# Editing a minibinder against an HTH hxlR-type domain protein

Target, from Pseudomonadota: MPCAADRLLRKLWGQWKTHVIYVLGEQQACRFGVLRRRIAGISPKVLTTRLRELEADGLVWREQENSIPPKVTYGLTKAGRAVHAVLKDIEQIDL

Starting binder, 64 residues: NNPPSLSSESELISVIIYVAVAAPVIIYLYKRLLKTKDPEEKKRILKKIIMLIELIKKKIEEAQ

Computed backbone of the complex, before any changes:
Amino acid sequence: MPCAADRLLRKLWGQWKTHVIYVLGEQQACRFGVLRRRIAGISPKVLTTRLRELEADGLVWREQENSIPPKVTYGLTKAGRAVHAVLKDIEQIDL
Amino acid sequence: NNPPSLSSESELISVIIYVAVAAPVIIYLYKRLLKTKDPEEKKRILKKIIMLIELIKKKIEEAQ
């Protein structure tokens, strides 16, 4: 049975996953288009896959607005905010 | 009786997440410290390691 720490390490090893967590932590919540523009070089297909993985891992929530056209917003869960906090602290150290 | 010291399962999970991300960074810095010959760079790397250890300690203390 995998422990929470082991699952977290696997969640953090994706190159683009940490970028997504970082943007969502700084922006509170944002739409797919905003994420794509803020993460230079990411394709829409890759971003979609990473967001689905983060949602499945419990780090990101997803909400669809009943607007025309429909709009999807992403944000961090409590666990996602915990990951963001450590990433931000590590950035301050300037590795 | 209540479980020892940690305030909730959620806070324990948060500490585990913090340590799980920070510990590999400390190991990476330690390996760099051993390879570095420049005394000024050694000081900078050591400072970073100390700062990470202090952050981990603070996170654990906040959870108690």
């Amino acid at each position: 049975m995998p422990c929470a720490a082991d699952r977290l390490l696997r969640k953090l090893w994706g190159q683009w996953k940490t970028h997504v967590i970082y943007v969502l932590g700084e922006q509170q919540a944002c739409r797919f288009g905003v994420l794509r523009r803020r993460i230079a070089g990411i394709s829409p297909k890759v971003l979609t896959t990473r967001l689905r993985e983060l949602e499945a891992d419990g780090l990101v929530w997803r909400e669809q607005e009943n607007s025309i056209p429909p709009k999807v917003t992403y944000g961090l869960t409590k666990a996602g905010r915990a990951v963001h906090a450590v990433l931000k602290d590590i950035e301050q150290i300037d590795l | 009786n209540n479980p020892p010291s940690l305030s909730s399962e959620s806070e324990l999970i948060s500490v585990i997440i913090y340590v799980a991300v920070a510990a590999p960074v400390i190991i990476y810095l330690y390996k760099r410290l051993l390879k570095t010959k420049d005394p000024e760079e050694k000081k900078r790397i050591l400072k970073k390691i100390i700062m990470l250890i202090e952050l981990i300690k603070k996170k654990i203390e906040e959870a108690q």

The target site combines a helical stretch from R7 to L12, another from K78 to I90, and the tail I93 to L95. Every structure and binding outcome here is computed, and none is measured.

Each variant is built on the template, the best design so far. Residues belong to the binder unless marked as the target's.

## Variant 1: I17M, A20Y, R32L

With I17M, A20Y and R32L, the binder should bind about as avidly as the starting template. These first-helix edits add bulk and remove a charge, but neither design docks reliably. The template stays.

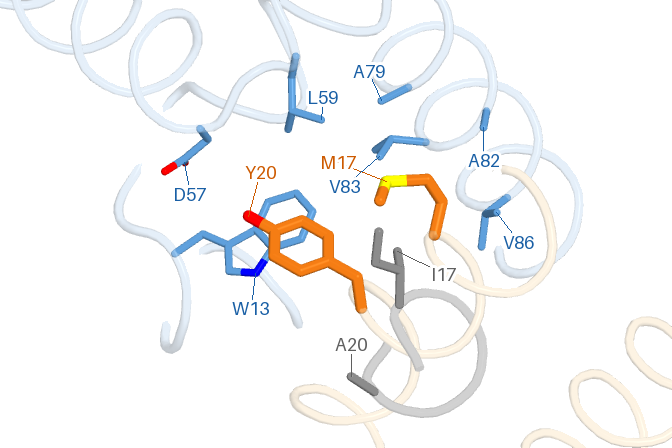
I17M and A20Y with target W13, A82, V83 and V86; old side chains are gray, new ones orange and target residues blue. Throughout, dashed lines are the polar contacts of just the one model drawn; the text follows the consensus of the predictions, so the two can differ.

## Variant 2: V25T, L55N

Given V25T and L55N, affinity will probably decrease. Each helix trades a hydrophobic side chain for a polar one, but without a trustworthy pose the cause is unclear.

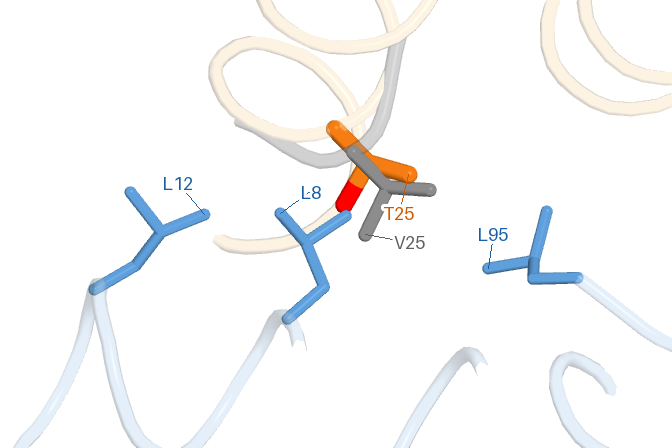
V25T with target L8, L12 and L95, the old binder overlaid on the new pose.

## Variant 3: S14T, R32L

With S14T and R32L, the predicted association deteriorates. Threonine adds a methyl branch in the first helix and leucine removes a charge. Docking remains too uncertain to blame either.

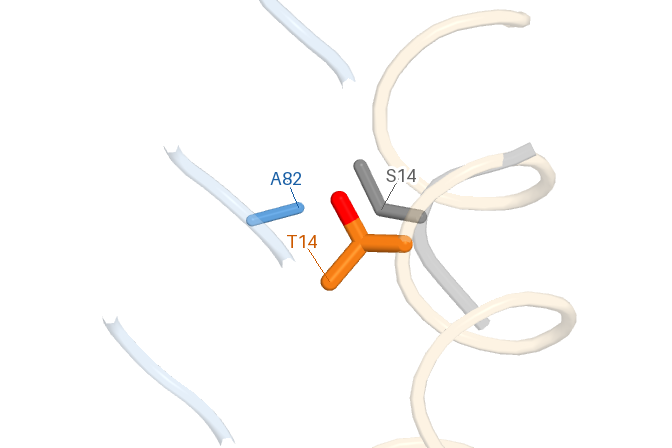
S14T with target A82, the old binder overlaid on the new pose.

## Variant 4: S10Y, A20I, V21M

After S10Y, A20I and V21M, the binder is expected to hold on more loosely. All three enlarge first-helix side chains, yet no dependable interface emerges.

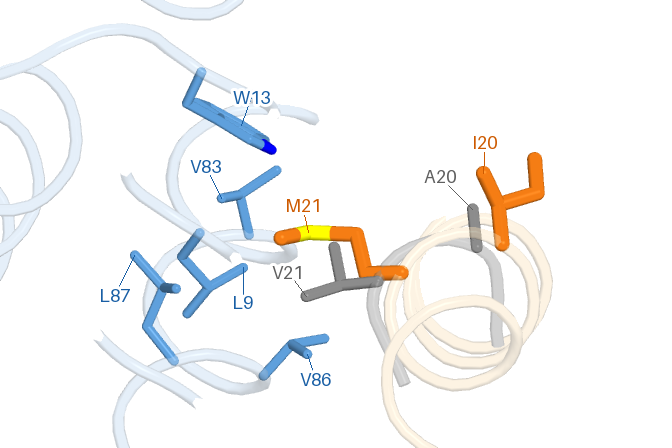
V21M and A20I with target L9, W13 and V86, the old binder overlaid on the new pose.

## Variant 5: V21S, K48A

The binder with V21S and K48A should bind less avidly. Shrinking a side chain on each helix also leaves the pose unresolved, so the starting design remains the template.

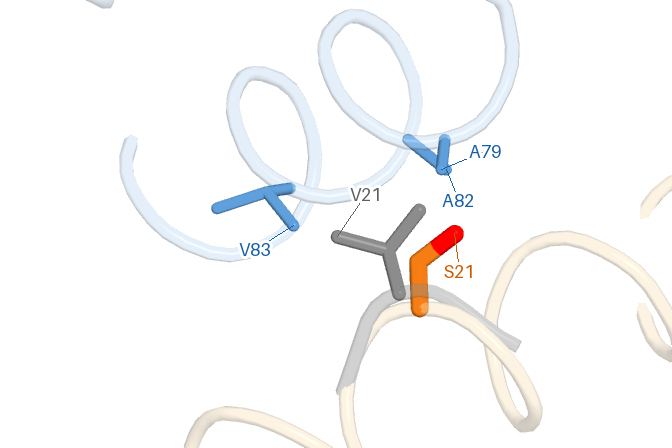
V21S with target A79, A82 and V83, the old binder overlaid on the new pose.

## Variant 6: S10D, M51R

With S10D and M51R, affinity will probably increase. A credible pose appears: D10 on the first helix forms a salt bridge with target K78, and R51 on the second rests against target I93. Charge pairing may help orient the binder, though neither edit is isolated. Both enter the template.

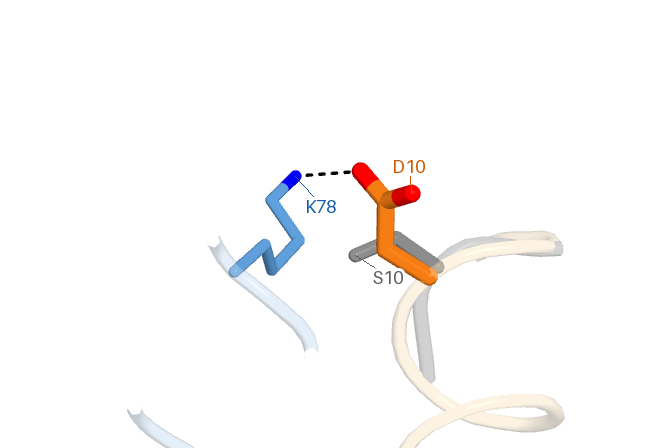
S10D with target K78, the old binder overlaid on the new pose.

## Variant 7: A22Y, L55K

With A22Y and L55K, the modelled association deteriorates. In the template, A22 grazes target V86, and L55 lies against target D89 and I93. Added bulk or charge may disturb this patch, since the variant no longer docks convincingly. Neither edit is kept.

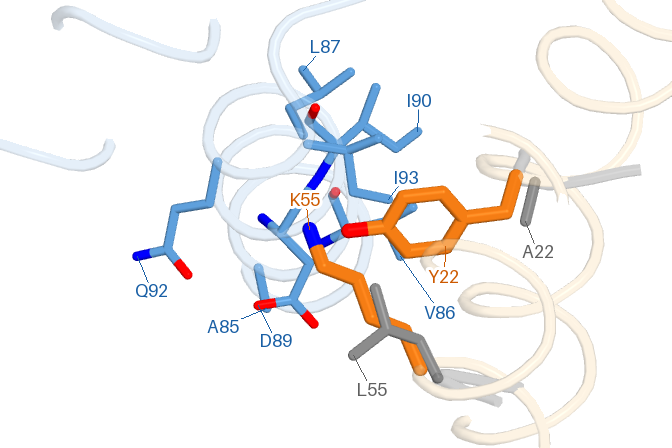
L55K and A22Y with target V86, D89 and I93, the variant overlaid on the template's pose.

## Variant 8: Y28E, K48A

After Y28E and K48A, the binder is predicted to hold on more tightly. Y28 has no consistent partner, whereas E28 meets target L8 and forms a salt bridge with target K11. Neighbouring L29 also reaches target L8.

K48 lies against target I93 and L95 and hydrogen-bonds to the backbone of target D94; alanine only brushes that tail. The new charge pair plausibly outweighs this loss. Both edits carry forward.

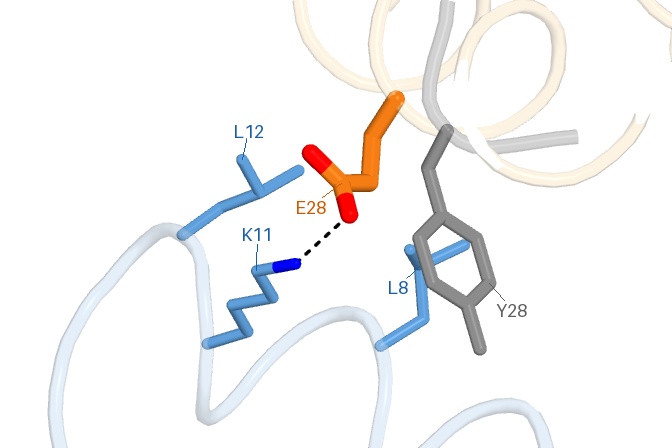
Y28E with target L8, K11 and L12.

## Variant 9: S14A, I17V, P24Y

The binder with S14A, I17V and P24Y should bind far more avidly. S14 only skims target A82, while A14 settles against target K78. The smaller V17 keeps target A82 but releases target A79 and V83. Where P24 grazes target L12, Y24 covers target L9 and L12 and hydrogen-bonds to the latter's backbone.

The salt bridge to target K78 passes from D10 to E11, and V21 moves from target W13 to target L9. Smaller side chains and the removal of a mid-helix proline may seat the helix better. All three edits join the template.

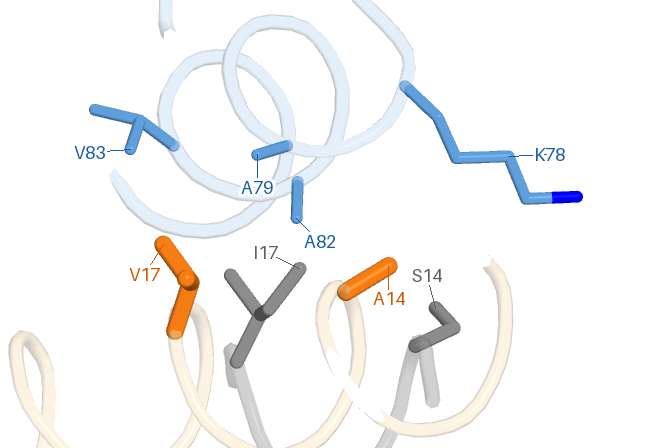
I17V and S14A with target K78, A79, A82 and V83.

## Variant 10: E11D, V21L, A22Y

Given E11D, V21L and A22Y, affinity will probably fall sharply. The shorter D11 loses the bridge to target K78. L21 leaves target L9 for target W13 and V83, still touching target V86. Y22 hydrogen-bonds to target D89, while Y18 loses its own bond there. The template stays.

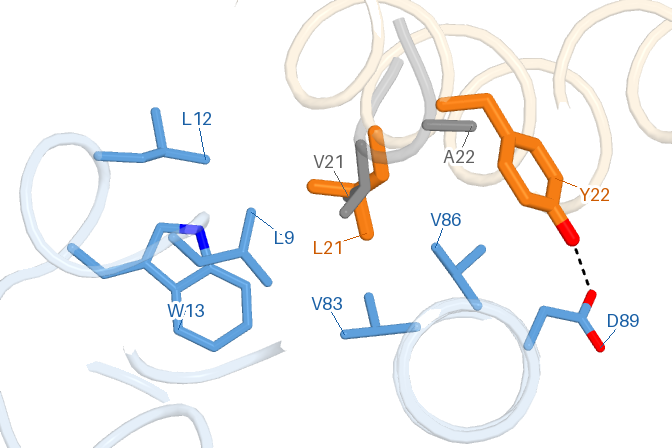
V21L and A22Y with target L9, W13, V83, V86 and D89.

## Variant 11: V21L, A22Y

With just V21L and A22Y, the predicted association deteriorates greatly, so a large loss does not require E11D. Both L21 and V25 lose target L9, and Y22 again takes target D89 as its hydrogen-bond partner in place of Y18. Extra bulk around target V86 may shift the helix.

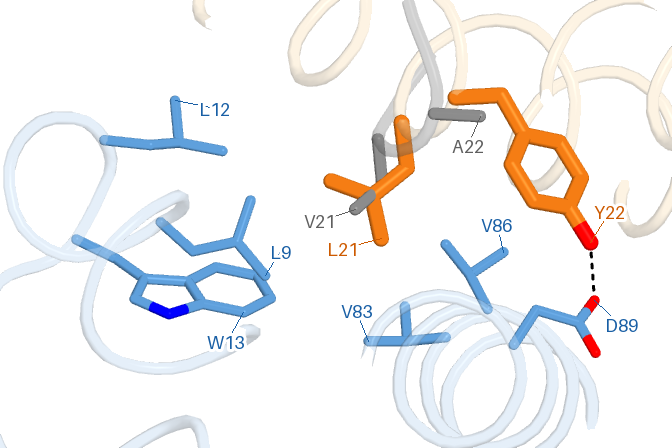
V21L and A22Y with target L9, V83, V86 and D89.

## Variant 12: L6K, A22Y, L55K

After L6K, A22Y and L55K, the binder is expected to hold on much more loosely. Position 6 has no lasting contact either way. K55 adds a salt bridge to target D89, and Y22 a hydrogen bond, but Y18 loses its bond there and its contact with target A85. New polar contacts apparently cannot compensate, and the edits are dropped.

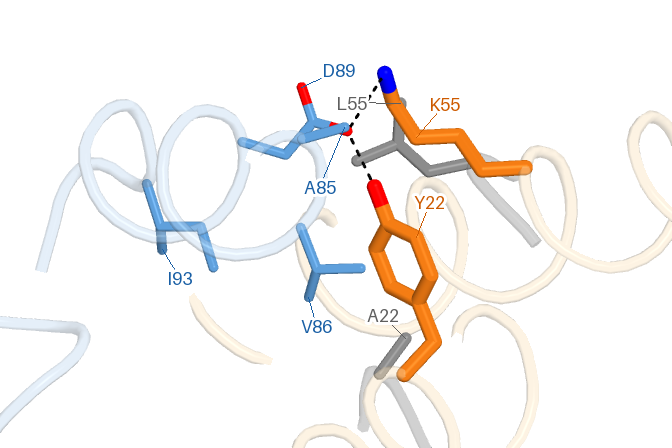
A22Y and L55K with target A85, V86, D89 and I93.

## Variant 13: Y24F, R32E, R51M

The binder with Y24F, R32E and R51M should bind more avidly. R32 sits near the like charge of target R7, whereas E32 forms a salt bridge with it. F24 gives up the backbone hydrogen bond and target L9, lying against target K11 and L12. M51, the original residue, touches target I93 as arginine does.

E28 also pairs with target K11 in this pose. Turning repulsion into attraction is a likely contributor, though it is not tested alone. This becomes the template.

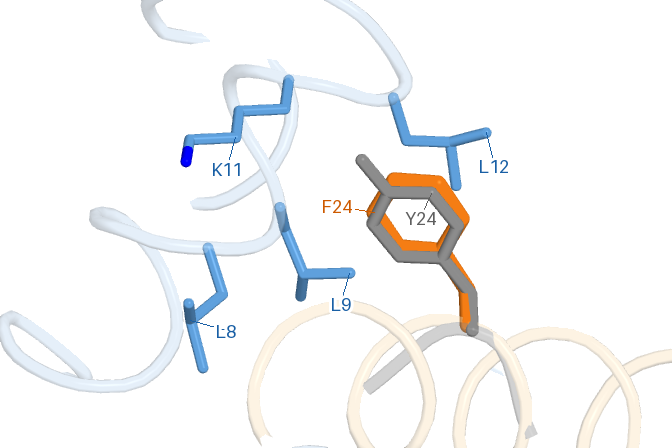
Y24F with target L8, L9, K11 and L12.

## Variant 14: A22Y, F24Y, E32L

Given A22Y, F24Y and E32L, affinity will probably drop steeply. No reliable pose survives. Leucine cannot replace the E32 bridge to target R7, and Y22 may crowd target V86. Y24, present in an earlier template, is a less likely cause.

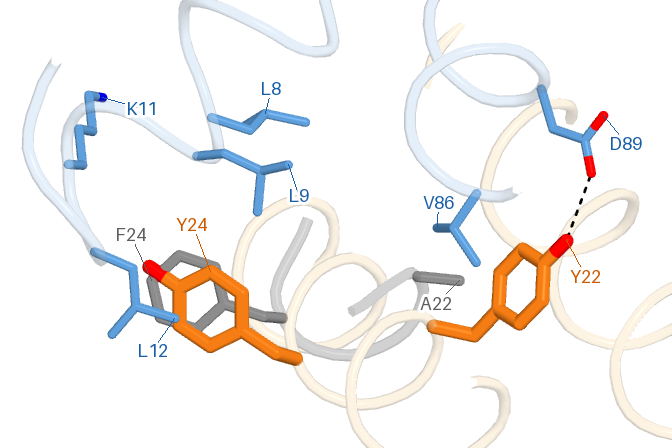
F24Y and A22Y with target K11, L12, V86 and D89.

## Variant 15: A22Y, M51R

With A22Y and M51R, the modelled association deteriorates markedly. R51 keeps target I93, as in earlier templates, which points suspicion at Y22. The tyrosine engages target V86 and D89, while V17 loses target A82 and E28 loses target L8. Y18 retains its hydrogen bond here, so a shifted helix fits better than competition for target D89 alone.

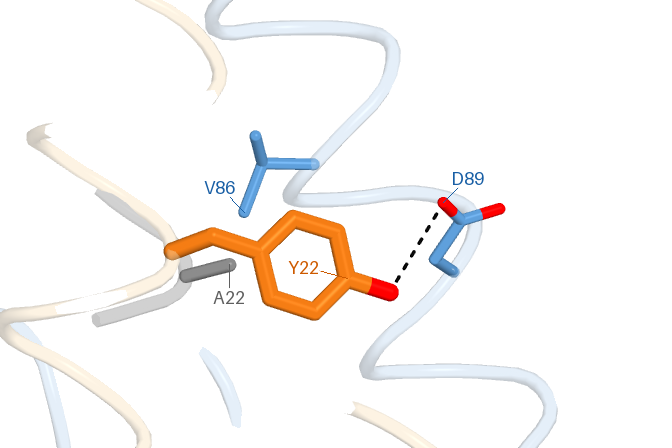
A22Y with target V86 and D89.

## Variant 16: A14I, A48L, L55I

After A14I, A48L and L55I, the binder is predicted to hold on far more loosely. In the template, A14 sits against target K78, A48 skims the target's tail, and L55 touches target D89. Larger or differently branched side chains may not fit, but the pose becomes too uncertain to tell which matters.

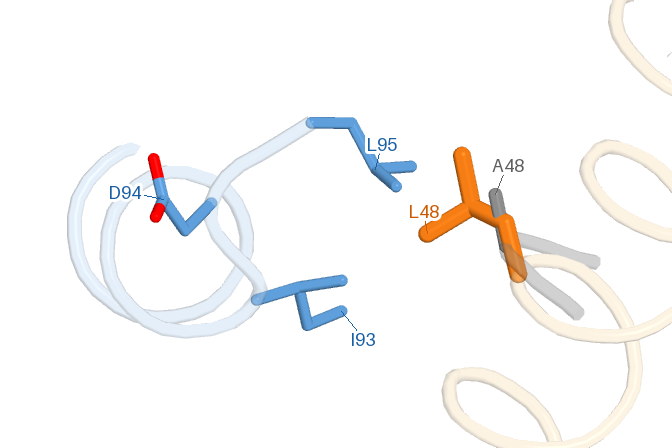
A48L with target I93, D94 and L95.

## Variant 17: V21L, A22Y

On the current template, V21L and A22Y should make binding far less avid. V21 fits between target L9 and V86, with A22 just reaching the latter. Enlarging both leaves no dependable pose, again suggesting crowding. The template stays.

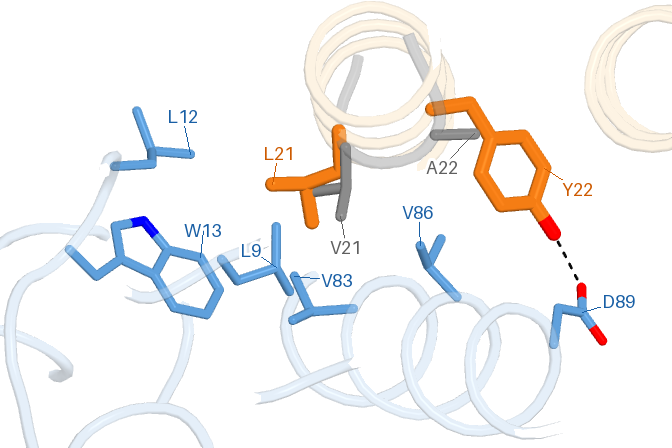
V21L and A22Y with target L9, W13, V86 and D89.

## The resulting design

Variant 13 is the best overall, with a confidently modelled interface and far stronger predicted binding than the start. It carries S10D, S14A, I17V, P24F, Y28E, R32E and K48A.

Final sequence: NNPPSLSSEDELIAVIVYVAVAAFVIIELYKELLKTKDPEEKKRILKAIIMLIELIKKKIEEAQ

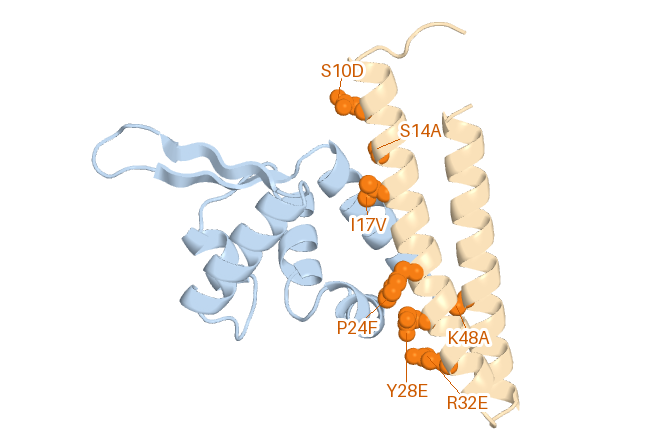
The final complex, with the target pale blue, the binder pale orange and side chains that differ from the start as orange spheres.

## What this target wants

The predictions favor a first helix with acidic ends and a largely nonpolar middle. E11 pairs with target K78, with D10 alongside, while E28 and E32 pair with target K11 and R7.

Between them, they favor compact A14, V17, V21 and V25 against target K78, A82, V86 and L9. An aromatic ring at 24 covers target L12, L29 meets target L8, and Y18 spans target A85 and V86 while hydrogen-bonding to target D89. On the second helix, M51, L52 and L55 offer hydrophobic surfaces along target D89, I90 and I93. R44 bonds to the backbone of target D94 and L95, despite lying near target R7.

The predictions argue against positive charge at 32 and against added bulk at 14, 21 and especially 22. Every variant containing Y22 fares worse, even when it forms a new hydrogen bond. Because edits always come in groups, these single-position preferences remain inferences.